# A nanobody against a phage head closure protein

The surface this nanobody covered on its target, a phage head closure protein from Bacillota, consisted mostly of strands, with a short helix and some loop. It offered nonpolar patches, polar side chains and several acidic groups. Nothing here was measured: all structures and outcomes were computed.

Target sequence: MIYKRPIAIEKLNLETEKWEDYLPLVHSNVNKSKGDSEYLNAGALQNKSEKVFKVRYNPMLKAIDGNTQLYRIIFDGQNYNIVGYDDFEERHQEVRLLGVR

Starting binder sequence: QVQLQESGGGLVQPGSSLRLSCAASGFTFDDYFMHWVRQAPGKGPEWVSSINQKRGYINYATSVKGRFSISRDNPSKTLYLQMNSLRPEDSAVYYCARFNNGGGSRNEKAIAYRGQGTQVTVSS

Computed backbone of the complex, before any changes:
């Protein structure tokens, strides 16, 4: 996997109410998600941009698992809410972060 | 002016249910993830739950998963938190919040707006 697209990951400090640096530079492979078209009965519109950010495993990424709303991705000048974390088969090789705007 | 008003709190016994509401005005409610945050006396604020604009992405803190249910009604600009099986440790002031997810500076407050809160007290 080639990781050429730089991203930053920030963490929300609920006491100060500010986004703080968490991983200020991470190289990623970024792909469009397929979207969530199977939610037709919910009446939801697809987000303008869903992206899967694939990054090399780093022990600091584990903190995002189960806490995704406390972290955001900055990519190409845009803020993405993290709504998914996947460490494929817990191999600690590649982490996939699902980001939505 | 952006306004968020929480309501529905109260004094209840353990095992009870409450439904919190948050009335939003002054911004395009449909364009924002909405969140519940709570703060017990002498403790820091704790994220409880979040819901996206329209896509059904919903997350909960581990401490409330399975007991609390977040929902929203975009036409009425209202956010809800259904709280079931309440425990004494759920006692807190509950705030609804809109995070600042725009393209602003990193120095901007992340919780751009929250209401005054509604008190939930669970005691036997």
């Amino acid at each position: 996997m080639i990781y050429k697209r730089p991203i930053a990951i920030e963490k929300l400090n609920l006491e100060t109410e500010k986004w703080e640096d968490y991983l200020p530079l991470v190289h990623s492979n970024v792909n469009k998600s397929k979207g969530d078209s199977e939610y037709l009965n919910a009446g939801a519109l697809q987000n303008k941009s869903e992206k899967v950010f694939k990054v090399r495993y780093n022990p600091m990424l584990k903190a995002i698992d189960g806490n995704t709303q406390l972290y955001r991705i900055i990519f190409d000048g845009q803020n993405y809410n993290i709504v998914g974390y996947d460490d494929f088969e817990e191999r600690h090789q590649e982490v996939r972060l699902l980001g939505v705007r | 002016q952006v306004q968020l008003q929480e309501s529905g709190g109260g004094l209840v016994q353990p095992g009870s249910s409450l439904r919190l509401s948050c009335a939003a005005s002054g911004f395009t409610f449909d364009d924002y993830f909405m969140h519940w945050v709570r703060q017990a006396p002498g403790k820091g604020p704790e994220w409880v739950s979040s819901i996206n604009q329209k896509r059904g992405y919903i997350n909960y803190a581990t401490s409330v998963k399975g007991r609390f249910s977040i929902s929203r009604d975009n036409p009425s600009k209202t956010l809800y938190l259904q709280m079931n099986s309440l425990r004494p440790e759920d006692s807190a002031v509950y705030y609804c919040a809109r995070f600042n997810n725009g393209g602003g500076s990193r120095n901007e407050k992340a919780i751009a707006y929250r209401g005054q809160g509604t008190q939930v007290t669970v005691s036997s």

Residues are numbered sequentially along each chain, without an antibody numbering scheme. Every replacement was made in the binder, and each design was compared with the template, the best design up to that point.

## The CDR2 and CDR3 loops

The first design carried p.Arg55Gly, removing a CDR2 arginine that lay against target Asn47 and formed a salt bridge with Glu50. Predicted affinity was roughly maintained, and the template stayed. The binder shifted: Gly55 grazed target Asn41, while binder Tyr57 traded target Glu50 and Leu98 for Tyr39 and Thr68. The new contacts may have offset those lost.

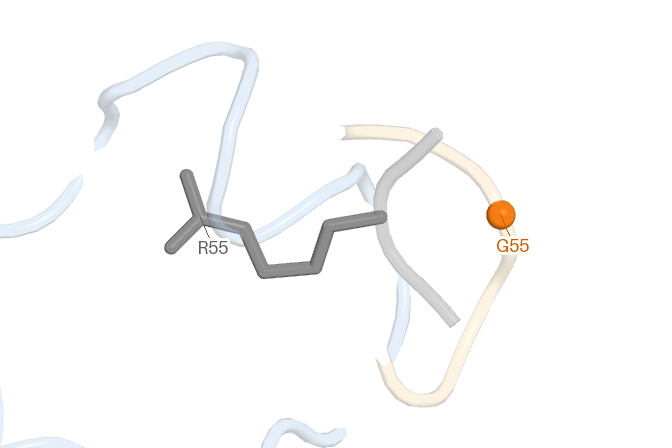
The p.Arg55Gly site, with the old binder laid onto the new pose, the old side chain gray and the new orange; target residues, blue in other close-ups, are too distant to appear. Each close-up shows one of several predicted models, with close polar atoms joined by dashes; the description keeps to bonds found in a majority of the models.

Next came p.Asn59Arg with p.Gly103Glu. In CDR2, Asn59 had hydrogen-bonded to target Thr68; in CDR3, Gly103 had brushed target Asn79. The variant probably bound about as strongly and was not kept. In a shifted pose, Arg59 lay against target Tyr39 and hydrogen-bonded to it, perhaps an even exchange, while Glu103 only skimmed target Arg72 and Asn79.

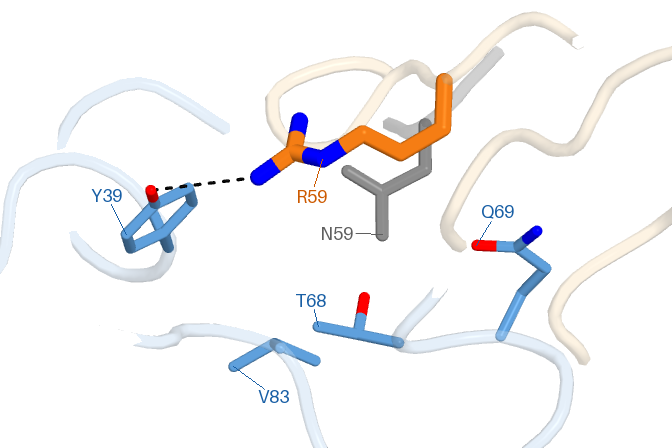
The p.Asn59Arg site with target Tyr39, Thr68, Gln69 and Val83.

The replacement p.Asn100Phe altered a CDR3 residue whose backbone hydrogen-bonded to target Arg72. Given this change, the binder was predicted to bind far worse. No reliable pose emerged, so it is only a guess that the loop could not accommodate the ring.

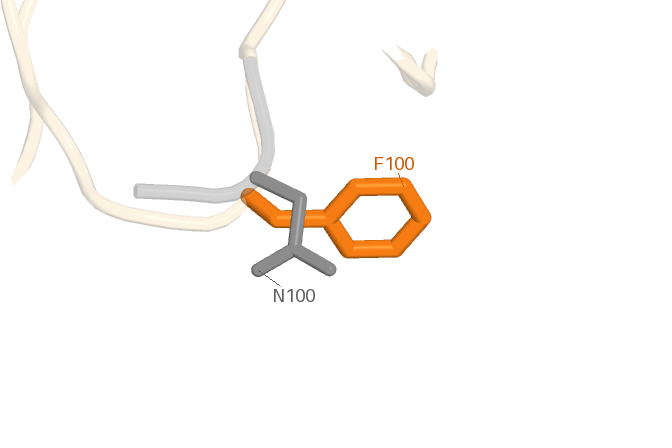
The p.Asn100Phe variant laid onto the earlier pose, with no target residue near enough to draw.

Another design paired p.Gly103Asp, beside target Asn79, with p.Lys109Pro, which removed a salt bridge to target Glu17. Introducing both gave essentially steady predicted binding, and neither was retained. Asp103 had no lasting contact and Pro109 scarcely reached Glu17, but binder Gly104 gained a backbone hydrogen bond to Asn79, possibly compensating.

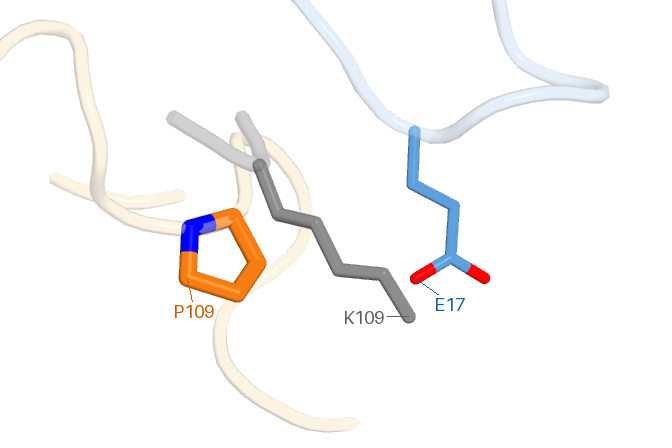
The p.Lys109Pro site with target Glu17.

Consider p.Gly103Pro, alone, at the same glycine that brushed target Asn79. It greatly helped predicted binding, and this design became the template. Proline itself still only brushed Asn79, but its neighbors gained hydrogen bonds: the Asn100 backbone to target Trp19, and Asn101 and Ser105 to target Arg72. Proline restricts the backbone in a way that glycine, glutamate and aspartate do not, so it may have held CDR3 in a favorable shape.

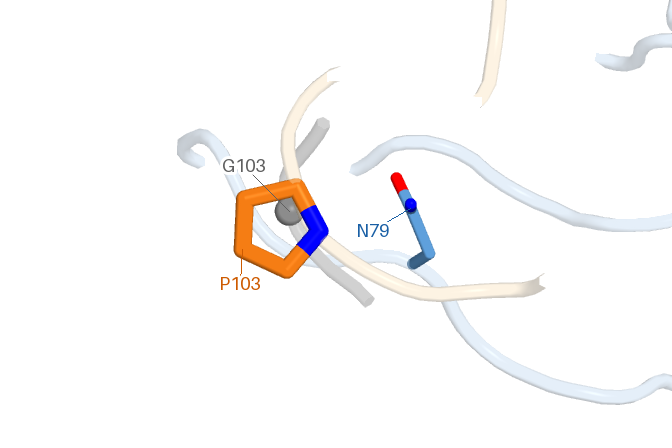
The p.Gly103Pro site with target Asn79.

## Around target Gln69 and Asn81

In CDR1, p.Phe33Asn replaced a ring resting on target Gln69, Asn81, Val83 and Val100. Probably, this left the binder holding far less tightly. The variant could not be placed with confidence; a small amide was presumably a poor cover for the two valines.

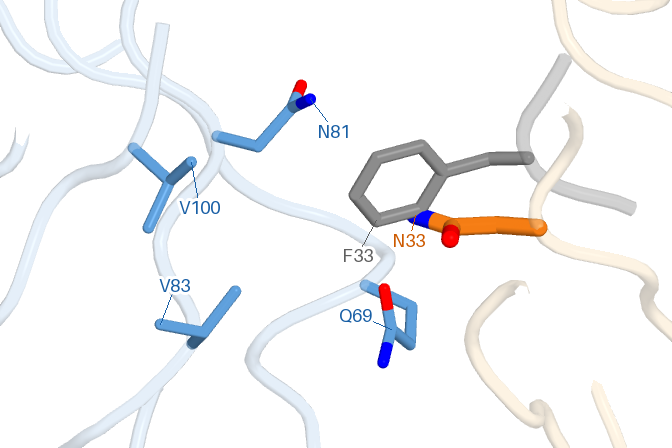
The p.Phe33Asn site with target Gln69, Asn81, Val83 and Val100.

In CDR3, p.Asn101Gln came with p.Ile111Leu. Asn101 had hydrogen-bonded to target Arg72 and Asn81, and through its backbone to Asn79; Ile111 had leaned on target Glu17. Predicted affinity decreased sharply. Gln101 lost the Arg72 bond and met target Trp19, Leu111 added target Leu14, and binder Ala110 lost its packing against Lys18 and Trp19. Either replacement could have unseated the loop.

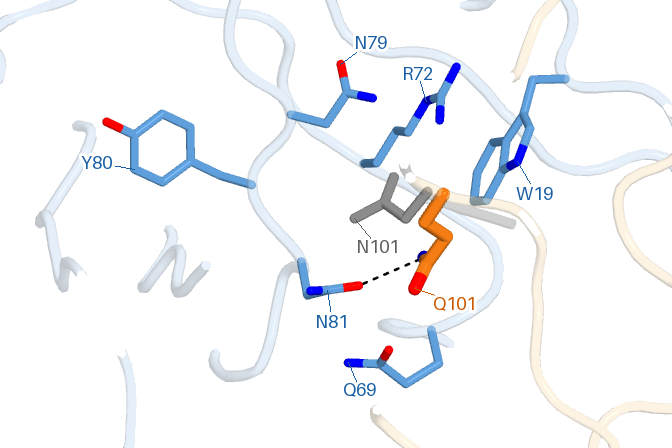
The p.Asn101Gln site with target Trp19, Gln69, Arg72, Asn79, Tyr80 and Asn81.

With p.Ser50Asp, an acid replaced the CDR2 serine nestled against target Gln69. This variant probably bound much less strongly. Asp50 hardly reached Gln69, binder Phe33 and His35 lost that residue too, and binder Trp47 lost target Asn67. A larger, charged group likely fitted poorly in this close-packed cluster.

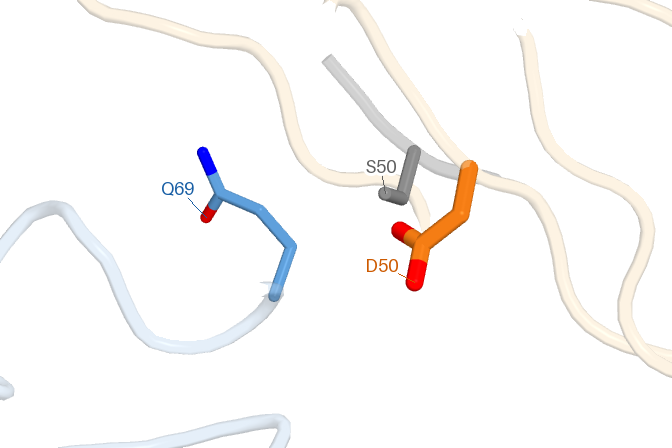
The p.Ser50Asp site with target Gln69.

The replacement p.His35Thr shortened a CDR1 side chain that also rested on target Gln69. Given threonine, the binder was expected to bind far worse. Thr35 made no stable contact, and the binder's Phe33 lost Gln69, its Trp47 lost Asn67, and its Asn59 lost a bond to the Val83 backbone. Although binder Phe99 gained target Trp19, the histidine ring seemed necessary to complete the cluster.

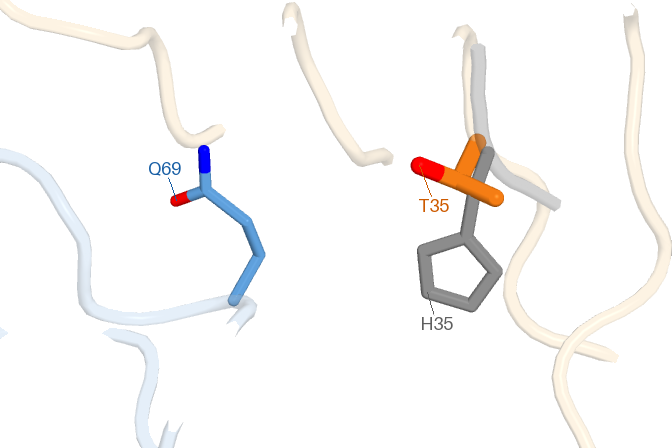
The p.His35Thr site with target Gln69.

## Along CDR3 and the CDR2 turn

One design combined p.Ser105Gly and p.Asn107Asp. Ser105 had hydrogen-bonded to target Arg72, and Asn107 had grazed target Lys18. Introducing the pair gave looser predicted binding. Asp107 gained a backbone hydrogen bond to Lys18, but Arg72 lost its bonds to both position 105 and binder Asn101. That loss plausibly mattered, though neither replacement was tested alone.

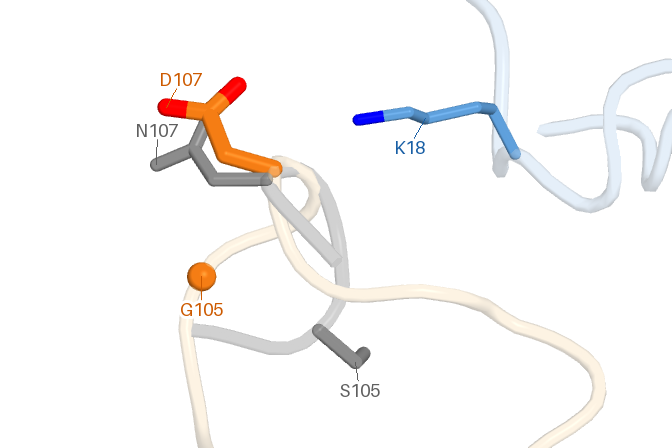
The p.Ser105Gly and p.Asn107Asp sites with target Lys18, the old binder laid onto the new pose.

Now take p.Lys54Asn with p.Arg55Gly, at two CDR2 positions that had no lasting target contact in this template. The pair helped predicted binding and joined Pro103 in a new template. Neither new residue made a stable contact, so contacts did not explain the gain. Reduced positive charge or an easier turn might have contributed. The earlier neutral result for p.Arg55Gly came from another template and could not settle the credit.

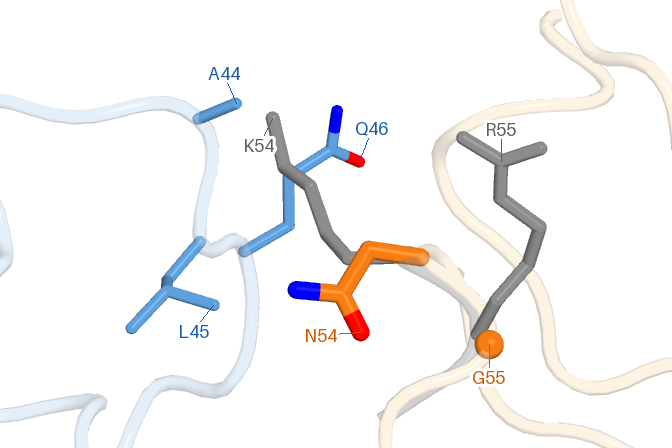
The p.Lys54Asn and p.Arg55Gly sites with target Ala44, Leu45 and Gln46.

In CDR3, p.Phe99Tyr accompanied p.Asn107Asp. Phe99 had sat against target Leu12, with Asn107 lightly touching target Lys18. Probably, the pair left the binder attached less tightly. Both contacts persisted, but binder Ala110 lost Leu12. The added hydroxyl might have disturbed packing, although Asp107, present in two weakened designs, was also suspect.

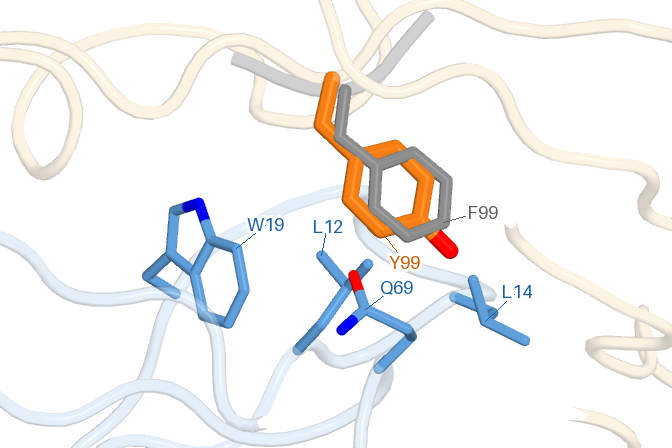
The p.Phe99Tyr site with target Leu12, Leu14, Trp19 and Gln69.

The replacement p.Ala110Thr enlarged a CDR3 residue tucked among target Leu12, Lys18 and Trp19, its backbone hydrogen-bonded to that of Glu17. Modelled affinity decreased. Thr110 kept only a glancing contact with Glu17, and packing around target Gln69 loosened despite new CDR3 contacts with Leu14 and Trp19. A branched side chain was probably too bulky for the backbones to meet.

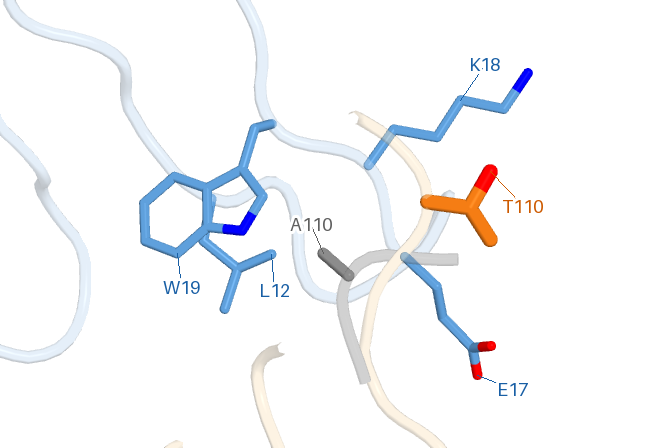
The p.Ala110Thr site with target Leu12, Glu17, Lys18 and Trp19.

## Target Arg72 and the neighboring helix

Then p.Asn54Arg was combined with p.Ser105Asp. Asn54 had no regular partner, whereas Ser105 hydrogen-bonded to target Arg72. The variant probably bound far less strongly. Arg54 skimmed target Leu45 and Gln46, Asp105 made no stable contact, and binder His35 lost Gln69. Opposite charges thus did not guarantee a salt bridge with Arg72, though the restored charge in CDR2 could also have hurt.

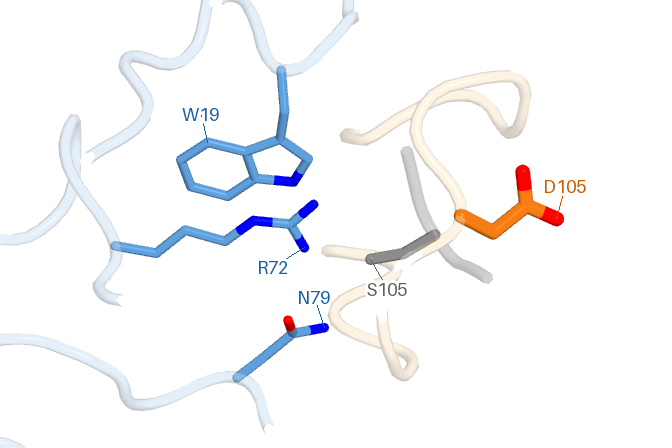
The p.Ser105Asp site with target Trp19, Arg72 and Asn79.

Another design joined p.Asp30Asn, at a CDR1 position without steady contact, to p.Asn101Tyr, at the residue bonded to target Arg72, Asn79 and Asn81. Given both, the binder likely bound far worse. Tyr101 reached target Trp19 and Gln69 but lost the hydrogen bonds to Arg72 and Asn81, while binder Phe33 lost Asn81 and Val100. Crowding by the ring seemed plausible, but was not isolated.

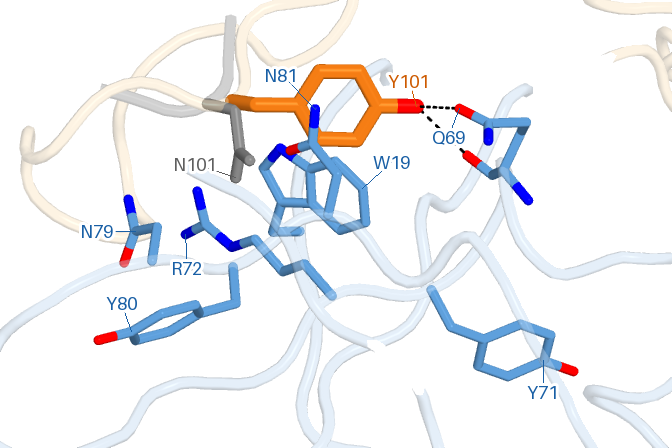
The p.Asn101Tyr site with target Trp19, Gln69, Tyr71, Arg72, Asn79, Tyr80 and Asn81.

The replacements p.Asn100Asp and p.Ser105Thr changed residues hydrogen-bonded to target Trp19 and Arg72, respectively. Introducing them gave looser computed binding. Both bonds survived, and only the packing of binder Arg106 against target Glu20 disappeared, leaving the decline largely unexplained.

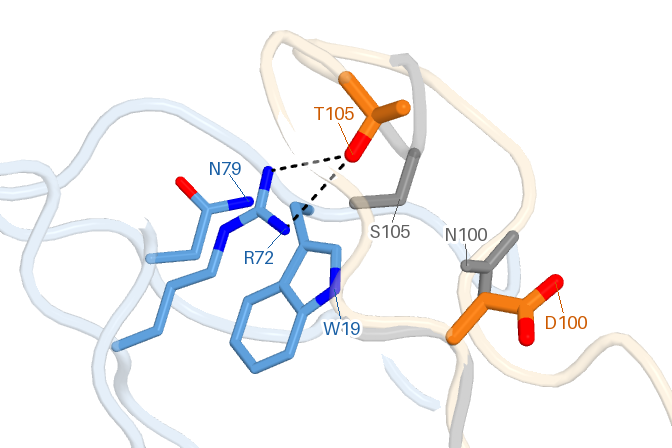
The p.Ser105Thr and p.Asn100Asp sites with target Trp19, Arg72 and Asn79.

Consider p.Asn101Asp, which made an acid of the amide bonded to target Arg72 and Asn81. It hurt predicted binding. Only the backbone bond to target Asn79 remained. Aspartate matches asparagine in size but lacks its side-chain hydrogen-bond donor, suggesting that this network needed the amide.

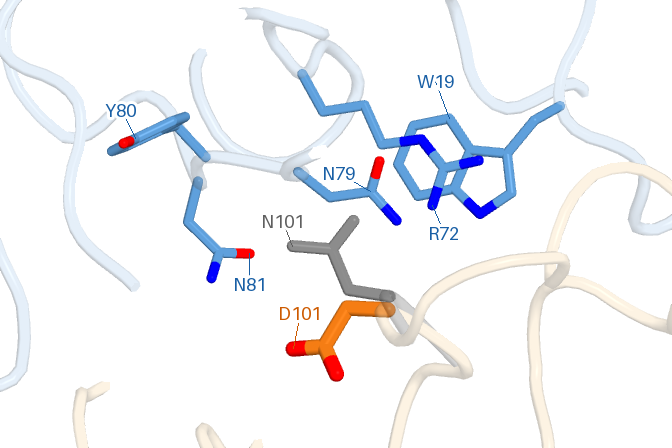
The p.Asn101Asp site with target Trp19, Arg72, Asn79, Tyr80 and Asn81.

With p.Ser50Ile, a branched hydrocarbon replaced the serine against target Gln69. Probably, this left the binder gripping far less tightly. Ile50 had no stable contact, binder Phe33 and His35 lost Gln69, and Phe33 also lost Val83. Since aspartate had fared badly too, limited room was the likeliest shared cause.

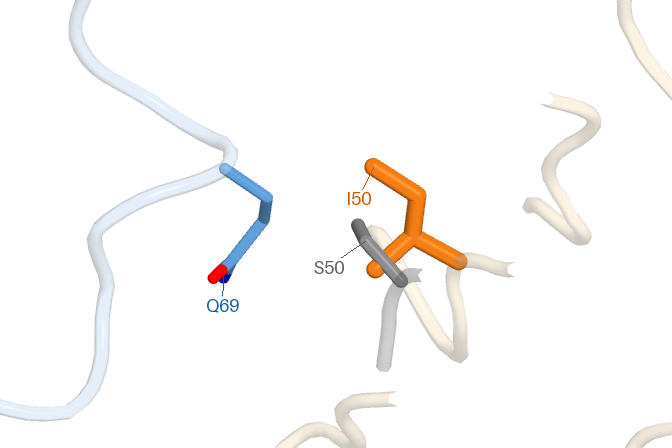
The p.Ser50Ile site with target Gln69.

## The whole interface

The best design carried p.Lys54Asn, p.Arg55Gly and p.Gly103Pro, and was predicted, with a confidently modelled interface, to bind far better than the starting nanobody.

Final binder sequence: QVQLQESGGGLVQPGSSLRLSCAASGFTFDDYFMHWVRQAPGKGPEWVSSINQNGGYINYATSVKGRFSISRDNPSKTLYLQMNSLRPEDSAVYYCARFNNGPGSRNEKAIAYRGQGTQVTVSS

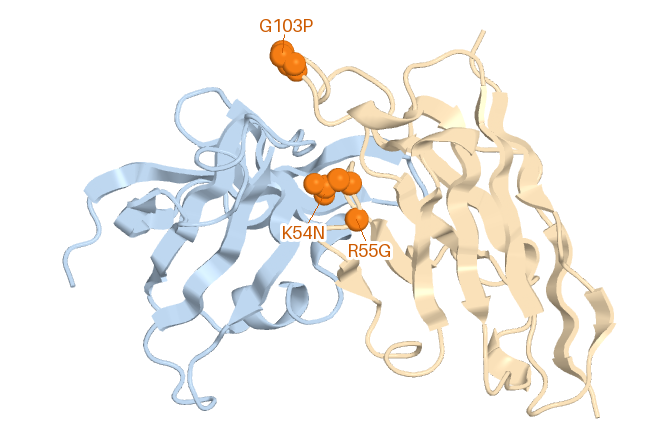
The final complex, with the target pale blue, the binder pale orange and side chains differing from the start as orange spheres.

The predictions favored adjusting loop positions that made little contact while preserving those that carried the interface. Around target Gln69 and Val83, that meant rings at binder Phe33 and His35 and a small serine at 50. In CDR3, it meant proline at 103, an amide of asparagine's length at 101, a small alanine at 110, and probably serine at 105 for target Arg72. Binder Trp47 and Tyr57 added aromatic packing, and Arg106 and Arg114 paired with target acids, though none of these was varied.

The changes to avoid, by these predictions, were added bulk at binder positions 50, 100 and 110, loss of the rings at 33 and 35, and replacements that broke the hydrogen bonds to target Arg72, even when they offered it an opposite charge.